Student: The target is a DUF4279 domain-containing protein from Conyzicola. Its site consists mainly of two strands, with neighbouring loops and a helix.

Target sequence: MSIFRVSINIATATRTLEELDEFTGAHATRWSGIGEPVHEFDPAGPAREISQWHLDSGVEGDTTLLEPHLAMIRPVLERMAYVPFEGVLYSSLSISLTAREHGFVFDLEPLDAALIARAGLRLRVDAYTAE

Starting minibinder, 77 residues: NNIKIAKAKAKGKGRVTIEIRFLPENKLEVEIKFDEPSPGNLEVEIEYDADTGSLTVKLEPIDDEDLDPNAEVKAII

Predicted structure:
């Protein structure tokens, strides 16, 4: 049972990479902008209509605990919770994990849940079953 | 007793996506969707204590052969 990625994701139709980096106090690990092709190998295909900002927690490898990831991103959550900002269409804290033959349980402590809520983030969990 | 633990539960086949929106008045909107072919089945339970603000996510592999690969649950808890 393991968490293999925790990330913050922000969608906008109006804000730039630089504005989102300043808002969050971090540097995106991935960015895609309006007008870029949805498929890199099909430049005549659909273009992106929304910009996407992504920040991985930076914890490498699989973990059995959420706290190492939260510790890395907590400063970003604090900034997003207390710095006013406009132009976010939707945003999420995403947790990706593999559920194996044993169950998986994680808890968010009340202070962390409140911080995520105040930051305006949806909490998203993507769980894959055993291979 | 006065302990208020709200729950949302779902069973399904394949990958599960859980989305939780924090609403006013200490409520959560929970959406649980199963999609994409996968060898395993999961039971998902979301527990929320509105008085403390504690949130628990539980995922359990289960043996149930007739689960809907496109199961979806949406609830406010």
């Amino acid at each position: 049972m393991s968490i293999f990625r925790v990330s913050i994701n922000i969608a906008t139709a109006t804000r730039t990479l630089e504005e989102l980096d300043e808002f969050t106090g971090a540097h995106a690990t991935r960015w895609s902008g309006i007008g870029e092709p949805v498929h890199e190998f099909d430049p005549a295909g659909p273009a992106r209509e929304i910009s996407q900002w992504h920040l991985d927690s930076g914890v490498e490898g699989d973990t059995t605990l959420l706290e190492p990831h939260l510790a890395m991103i907590r400063p970003v959550l604090e900034r997003m919770a207390y710095v006013p900002f406009e132009g976010v269409l939707y945003s999420s804290l995403s947790i990706s994990l593999t559920a194996r033959e044993h169950g998986f349980v994680f808890d968010l402590e009340p202070l962390d849940a409140a911080l995520i809520a105040r930051a305006g983030l949806r909490l998203r969990v993507d769980a894959y079953t055993a291979e | 007793n006065n302990i208020k633990i709200a729950k949302a539960k779902a069973k399904g086949k394949g990958r599960v996506t859980i989305e939780i929106r924090f609403l006013p008045e200490n409520k959560l909107e929970v959406e649980i969707k199963f999609d994409e072919p996968s060898p395993g089945n999961l039971e998902v339970e979301i527990e929320y204590d509105a008085d403390t603000g504690s949130l628990t996510v539980k995922l359990e592999p289960i043996d149930d052969e007739d689960l809907d690969p496109n199961a979806e649950v949406k609830a406010i808890i």

Tutor: Every structure and outcome here is a model's prediction, not an experimental finding. The binder's second strand pairs with the target backbone from Leu123 to Ala127, and its fifth strand from Phe104 to Leu108.

Student: The binder's Pro61 rests against the target's Glu101 and His102. How would binding shift with P61D as the first step?

Tutor: It is predicted to stay about the same. Aspartate only grazes those loop residues, suggesting that proline's packing contributes little. The starting sequence remains the working design.

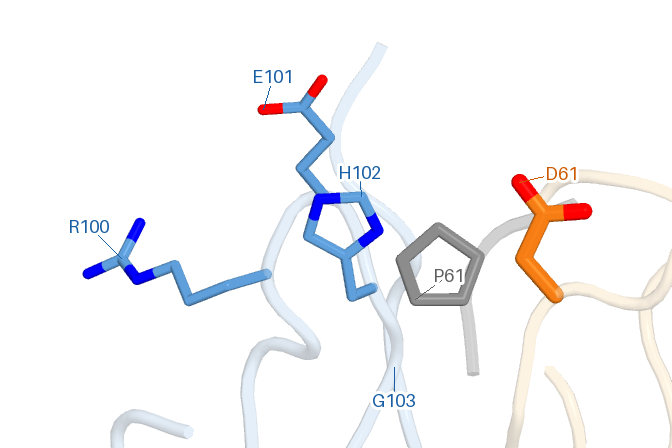
P61D beside target Glu101 and His102, with the old side chain gray, the new one orange and target residues blue. The close-ups each come from a single predicted structure, whose polar contacts are dashed; the discussion ignores those that don't recur across predictions.

Student: Binder loop residue Pro39 touches target Glu131, and Leu59 in the fifth strand pairs with target Phe104. Does P39D with L59V weaken or strengthen the grip?

Tutor: Neither, the modelled grip is essentially unchanged, and the edits are dropped. Asp39 scarcely reaches Glu131, while Val59 keeps the backbone bond and meets target Ala127.

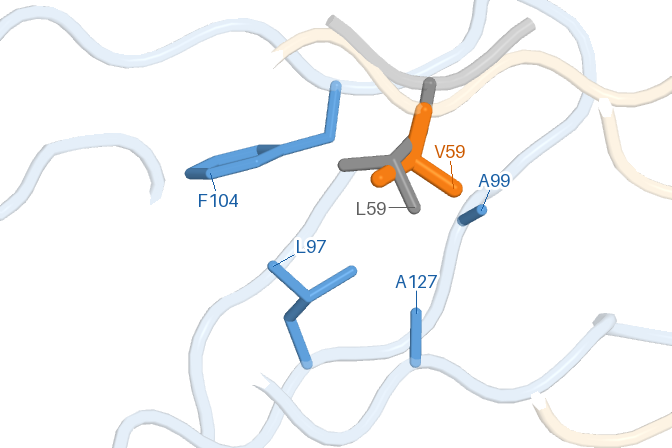
L59V near target Phe104 and Ala127.

Student: In the binder's second strand, Glu19 forms a salt bridge with target Arg122, and Phe22 lies against target Ile116 and Ala117. Would E19A with F22M make a stronger or weaker binder?

Tutor: Far weaker, by prediction, with no reliable bound arrangement. Losing a charge pair and an aromatic contact could explain it, though this step cannot separate them.

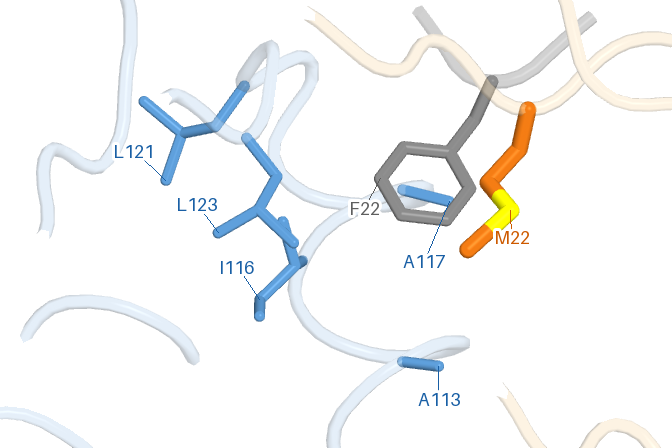
F22M near target Ala113, Ile116 and Ala117.

Student: Binder Ile18 pairs with and leans on target Val125. What's the verdict on I18Y plus F22I, which replaces the ring against the helix?

Tutor: Unfavorable: weaker predicted binding. Tyr18 keeps its Val125 contacts and adds target Phe104, while Ile22 touches target Ala113 and Ala117 but misses Ile116. That loss may matter, though either edit could be responsible.

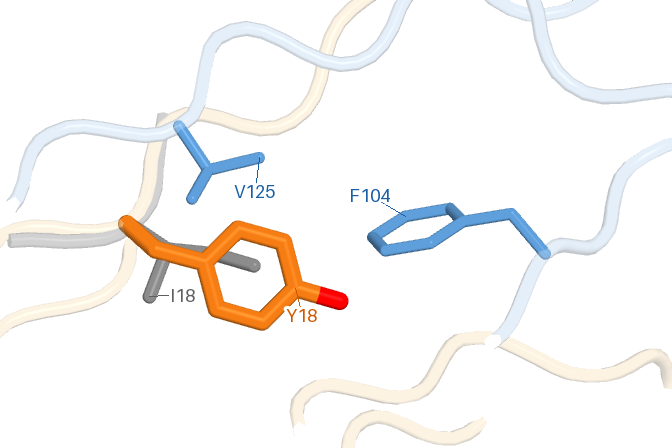
I18Y beside target Phe104 and Val125.

Student: Does I18R alone, at that same Val125 contact, push affinity up or down?

Tutor: Sharply down in the model, which cannot place the binder with confidence. The hydrophobic surroundings probably offer nothing to compensate for burying arginine's charge.

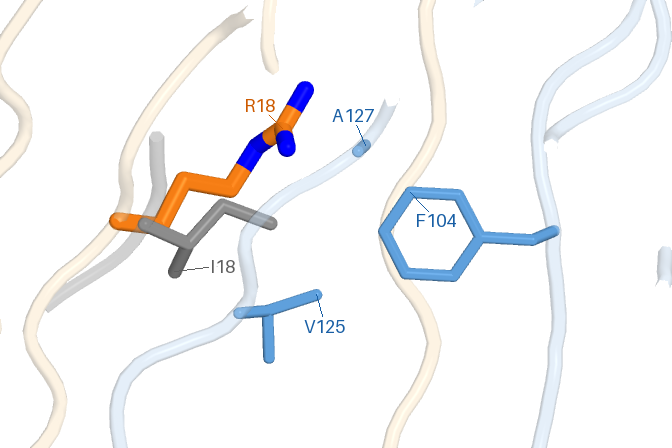
I18R near target Phe104, Val125 and Ala127.

Student: Binder Ile20 meets target Leu123 through both backbone and side chain. How would binding shift with I20Q, plus F22P at the helix contact?

Tutor: It is expected to weaken greatly, and no dependable complex emerges. Glutamine puts a polar group against leucine, and proline removes the aromatic ring and may distort the strand.

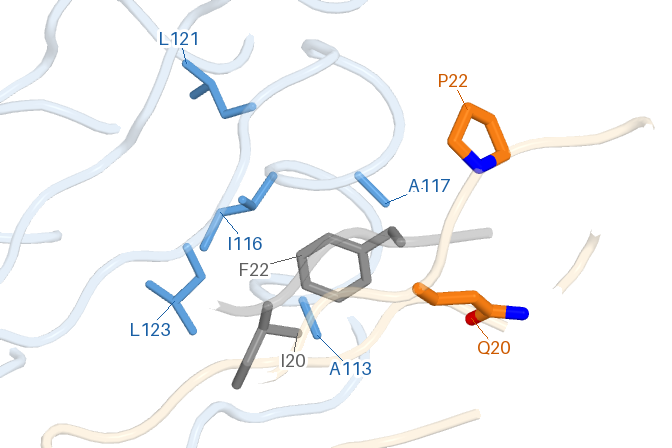
I20Q and F22P, overlaid on the working design's pose, near target Ile116, Ala117 and Leu123.

Student: Binder Val16 pairs with and touches target Ala127, while binder Arg21 sits near the similarly charged target Arg122. Does V16F with R21Q weaken or strengthen the grip?

Tutor: It weakens the predicted grip. Gln21 still touches Arg122 without the repulsion, and Phe16 adds target Phe104. Both look helpful, so the contacts don't explain the loss.

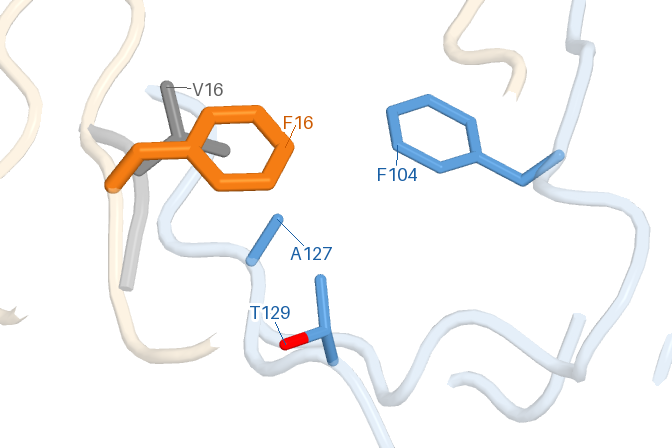
V16F near target Phe104, Ala127 and Thr129.

Student: Binder Pro24, in the second strand, has no steady target contact, and Leu59 has its backbone bond to target Phe104. Would P24E with L59Q give a stronger or weaker binder?

Tutor: Stronger, as computed, and both edits enter the working design. Glu24 makes no steady contact either. Gln59 keeps the bond and lies against Phe104, as binder Val57 now does, and binder Lys13 gains a backbone hydrogen bond to target Thr129. Covering Phe104 may help, but similar packing appears in weaker variants, and neither edit can take sole credit.

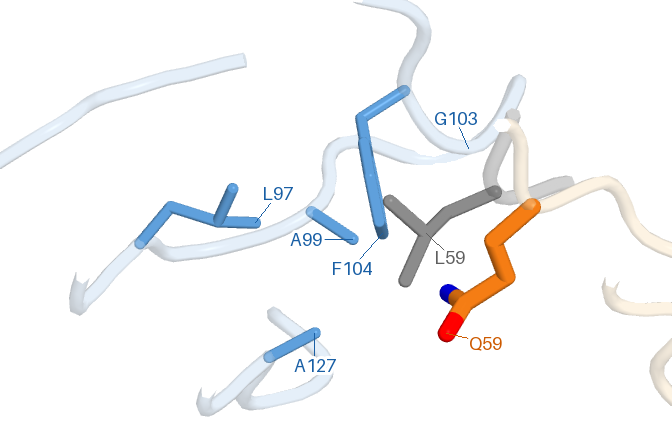
L59Q near target Ala99, Phe104 and Ala127.

Student: Binder Arg15 now forms a salt bridge with target Asp126 and rests on Tyr128, though close to the target's positive Arg124. What's the verdict on R15S?

Tutor: Strongly unfavorable: much weaker predicted binding, without a settled placement. Serine is short and neutral, so losing the bridge and packing probably outweighs any relief from repulsion.

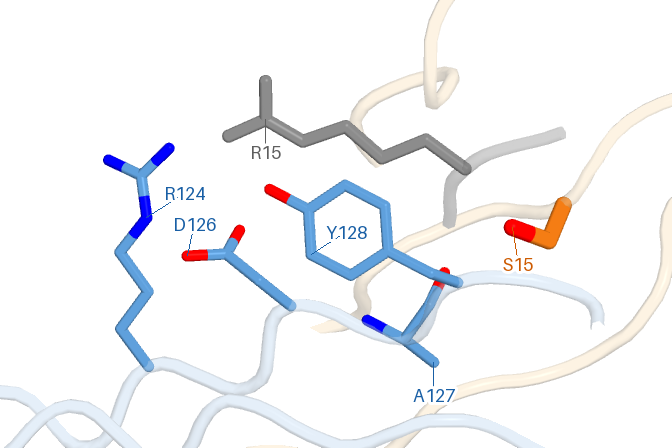
R15S, overlaid on the working design's pose, near target Arg124, Asp126 and Tyr128.

Student: Ser54 in the binder's fifth strand touches target Pro110, and Phe22 still covers target Ile116 and Ala117. Does F22L with S54H push affinity up or down?

Tutor: Down, the model says. His54 keeps Pro110 and adds target Glu109, while Leu22 trades Ile116 for target Ala113, as isoleucine does. The ring may fit this helix better, though histidine could share the blame.

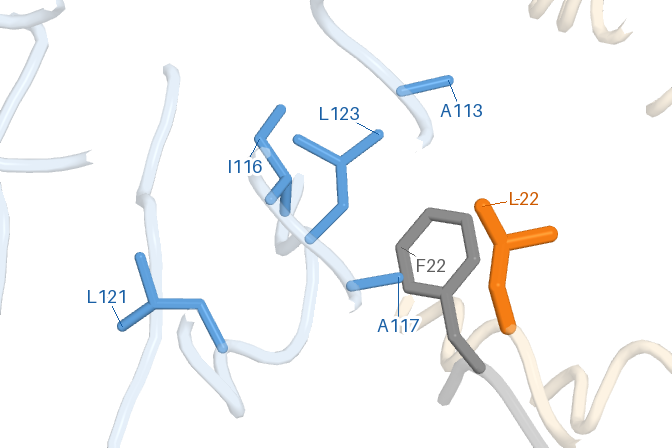
F22L near target Ala113, Ile116 and Ala117.

Student: Thr52, in a binder loop, only brushes target Pro110. How would binding shift with T52Y?

Tutor: It is predicted to strengthen, and the edit joins the working design. Tyr52 settles against Pro110, and the favorable pairing of aromatic and proline rings is the likely reason. Elsewhere, binder Gly14 takes over from Lys13 in bonding to target Thr129, binder Arg15 gains a hydrogen bond to target Tyr128, and binder Thr17 loses one to target Asp126.

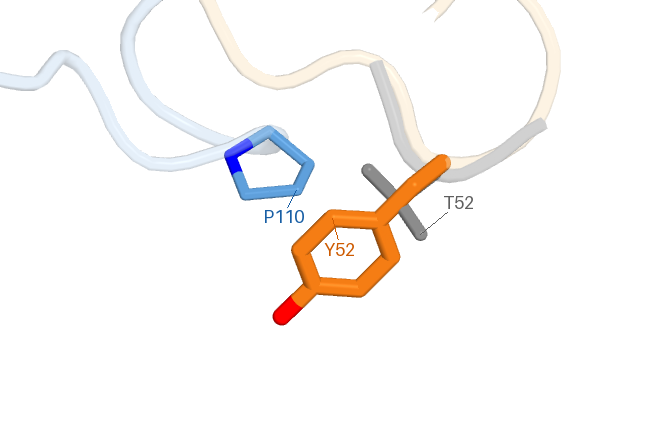
T52Y beside target Pro110.

Student: Binder Glu19 now bridges target Arg122 and Arg124, while Ile20 still sits on target Leu123. Does E19A with I20N weaken or strengthen the grip?

Tutor: It greatly weakens the computed grip, leaving the binding geometry uncertain. Alanine cannot pair with the arginines, and polar asparagine seems a poor partner for leucine. Either could drive the loss.

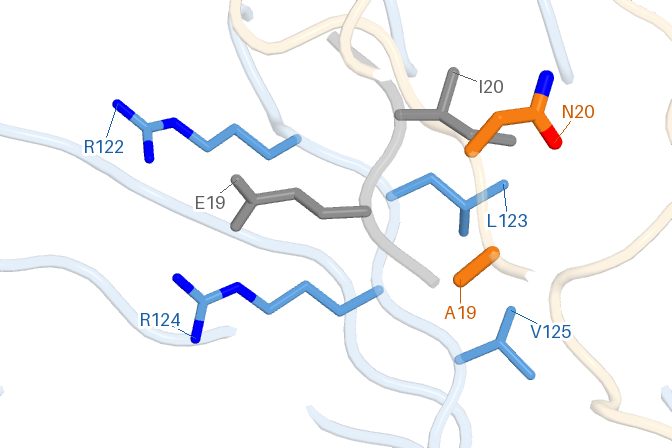
E19A and I20N, overlaid on the working design's pose, near target Arg122, Leu123 and Arg124.

Student: Binder Pro61 now rests on target His102. Would P61R make a stronger or weaker binder?

Tutor: Neither; the prediction is comparable, so proline stays. Arg61 only skims target Glu101, His102 and Thr129. With either charge tolerated, this position appears peripheral.

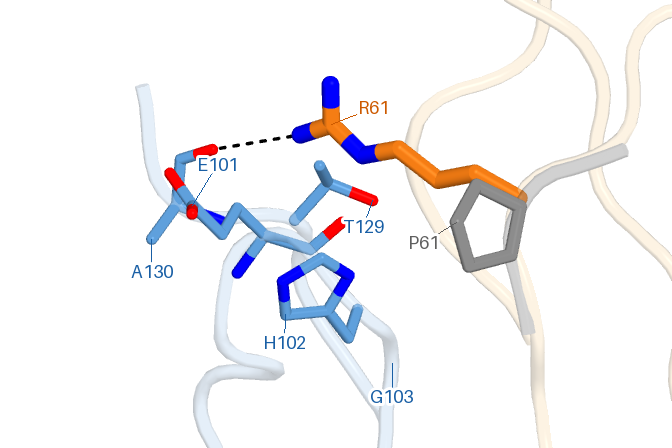
P61R near target Glu101, His102 and Thr129.

Student: What's the verdict on F22M alone, replacing the ring on target Ile116 and Ala117?

Tutor: Unfavorable: weaker modelled binding. Met22 also touches target Ala113 and Ala117 without Ile116, suggesting that hydrophobicity needs the ring's shape too. Binder Glu19 gains a hydrogen bond to target Tyr90, while binder Gly14 and Arg15 lose bonds to target Thr129 and Tyr128.

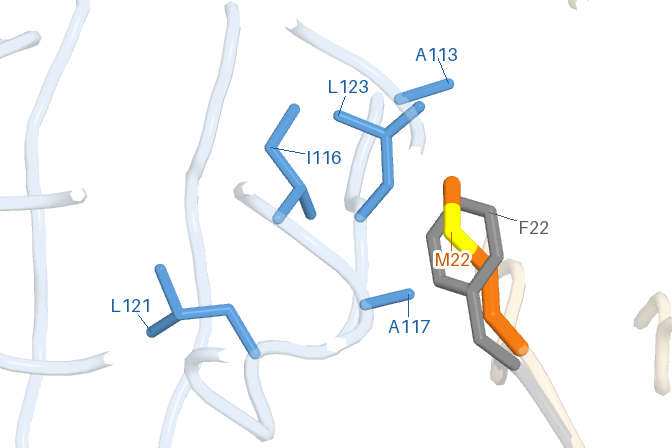
F22M beside target Ala113, Ile116 and Ala117.

Student: Binder Arg15 holds target Asp126 and Tyr128. Does R15L, with F22V at the helix contact, push affinity up or down?

Tutor: Far down in the prediction, with no convincing docked structure. Leucine cannot form the salt bridge, and valine is probably too small to replace the ring. Both positions also suffer when edited singly.

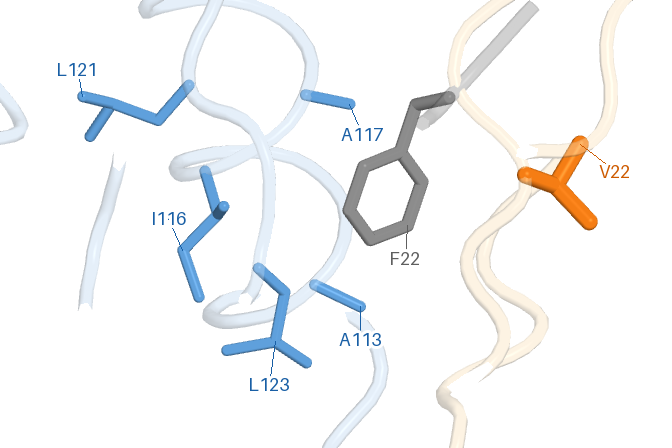
F22V, overlaid on the working design's pose, near target Ile116 and Ala117.

Student: Leu55 in the binder's fifth strand pairs with and presses against target Leu108. How would binding shift with L55P?

Tutor: It is expected to weaken severely, and the model finds no trustworthy fit. Proline lacks the backbone amide hydrogen used in strand pairing, so it probably disrupts this edge.

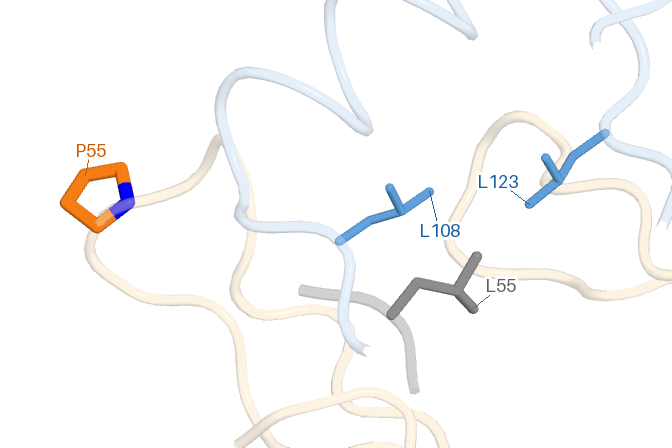
L55P, overlaid on the working design's pose, near target Leu108 and Leu123.

Student: Binder Val16 retains its backbone bond to target Ala127. Does V16F alone weaken or strengthen the grip?

Tutor: It weakens the predicted grip. Phe16 keeps the bond and contacts target Phe104 and Ala127. Binder Gly14 loses its bonds to target Thr129, although binder Ser38 gains one. The bulky ring may displace the end of the strand, and poor fit could also explain the step with R21Q.

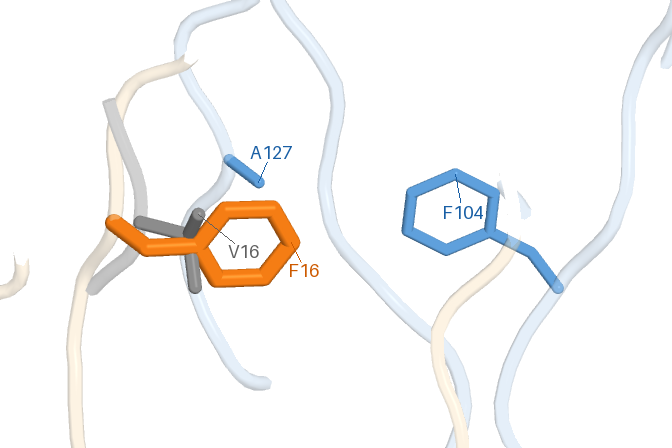
V16F beside target Phe104 and Ala127.

Student: Which design comes out best overall?

Tutor: The one carrying P24E, L59Q and T52Y. It is predicted to bind far better than the start, with a confidently modelled interface.

Final sequence: NNIKIAKAKAKGKGRVTIEIRFLEENKLEVEIKFDEPSPGNLEVEIEYDADYGSLTVKQEPIDDEDLDPNAEVKAII

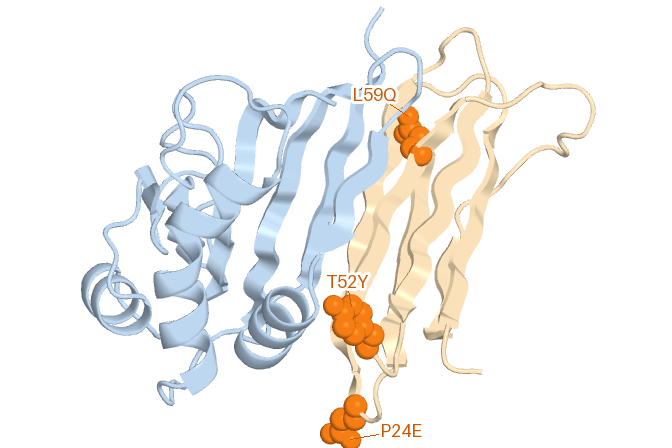
The final complex, with the target pale blue, the binder pale orange and the P24E, T52Y and L59Q side chains as orange spheres.

Student: What does this target want from a binder?

Tutor: The predictions favor two binder strands paired with the target's backbone, with hydrophobic side chains matched across the interface: binder Ile18 on target Val125, Ile20 on Leu123, Leu55 on Leu108, and the unedited Val57 on Phe104 and Phe106. They favor aromatic rings against the target helix, with binder Phe22 on Ile116 and Ala117, and Tyr52 on Pro110.

They also favor complementary charges: binder Arg15 for target Asp126, and probably Glu19 for target Arg122 and Arg124, although Glu19 is never edited alone. Binder Glu24 and Gln59 are supported only as a pair, and position 61 is tolerant.

On the binder, they argue against proline within the paired stretches, a bulky ring at 16, positive charge at 18, aliphatic replacements at 22 and, less certainly, polar side chains at 20.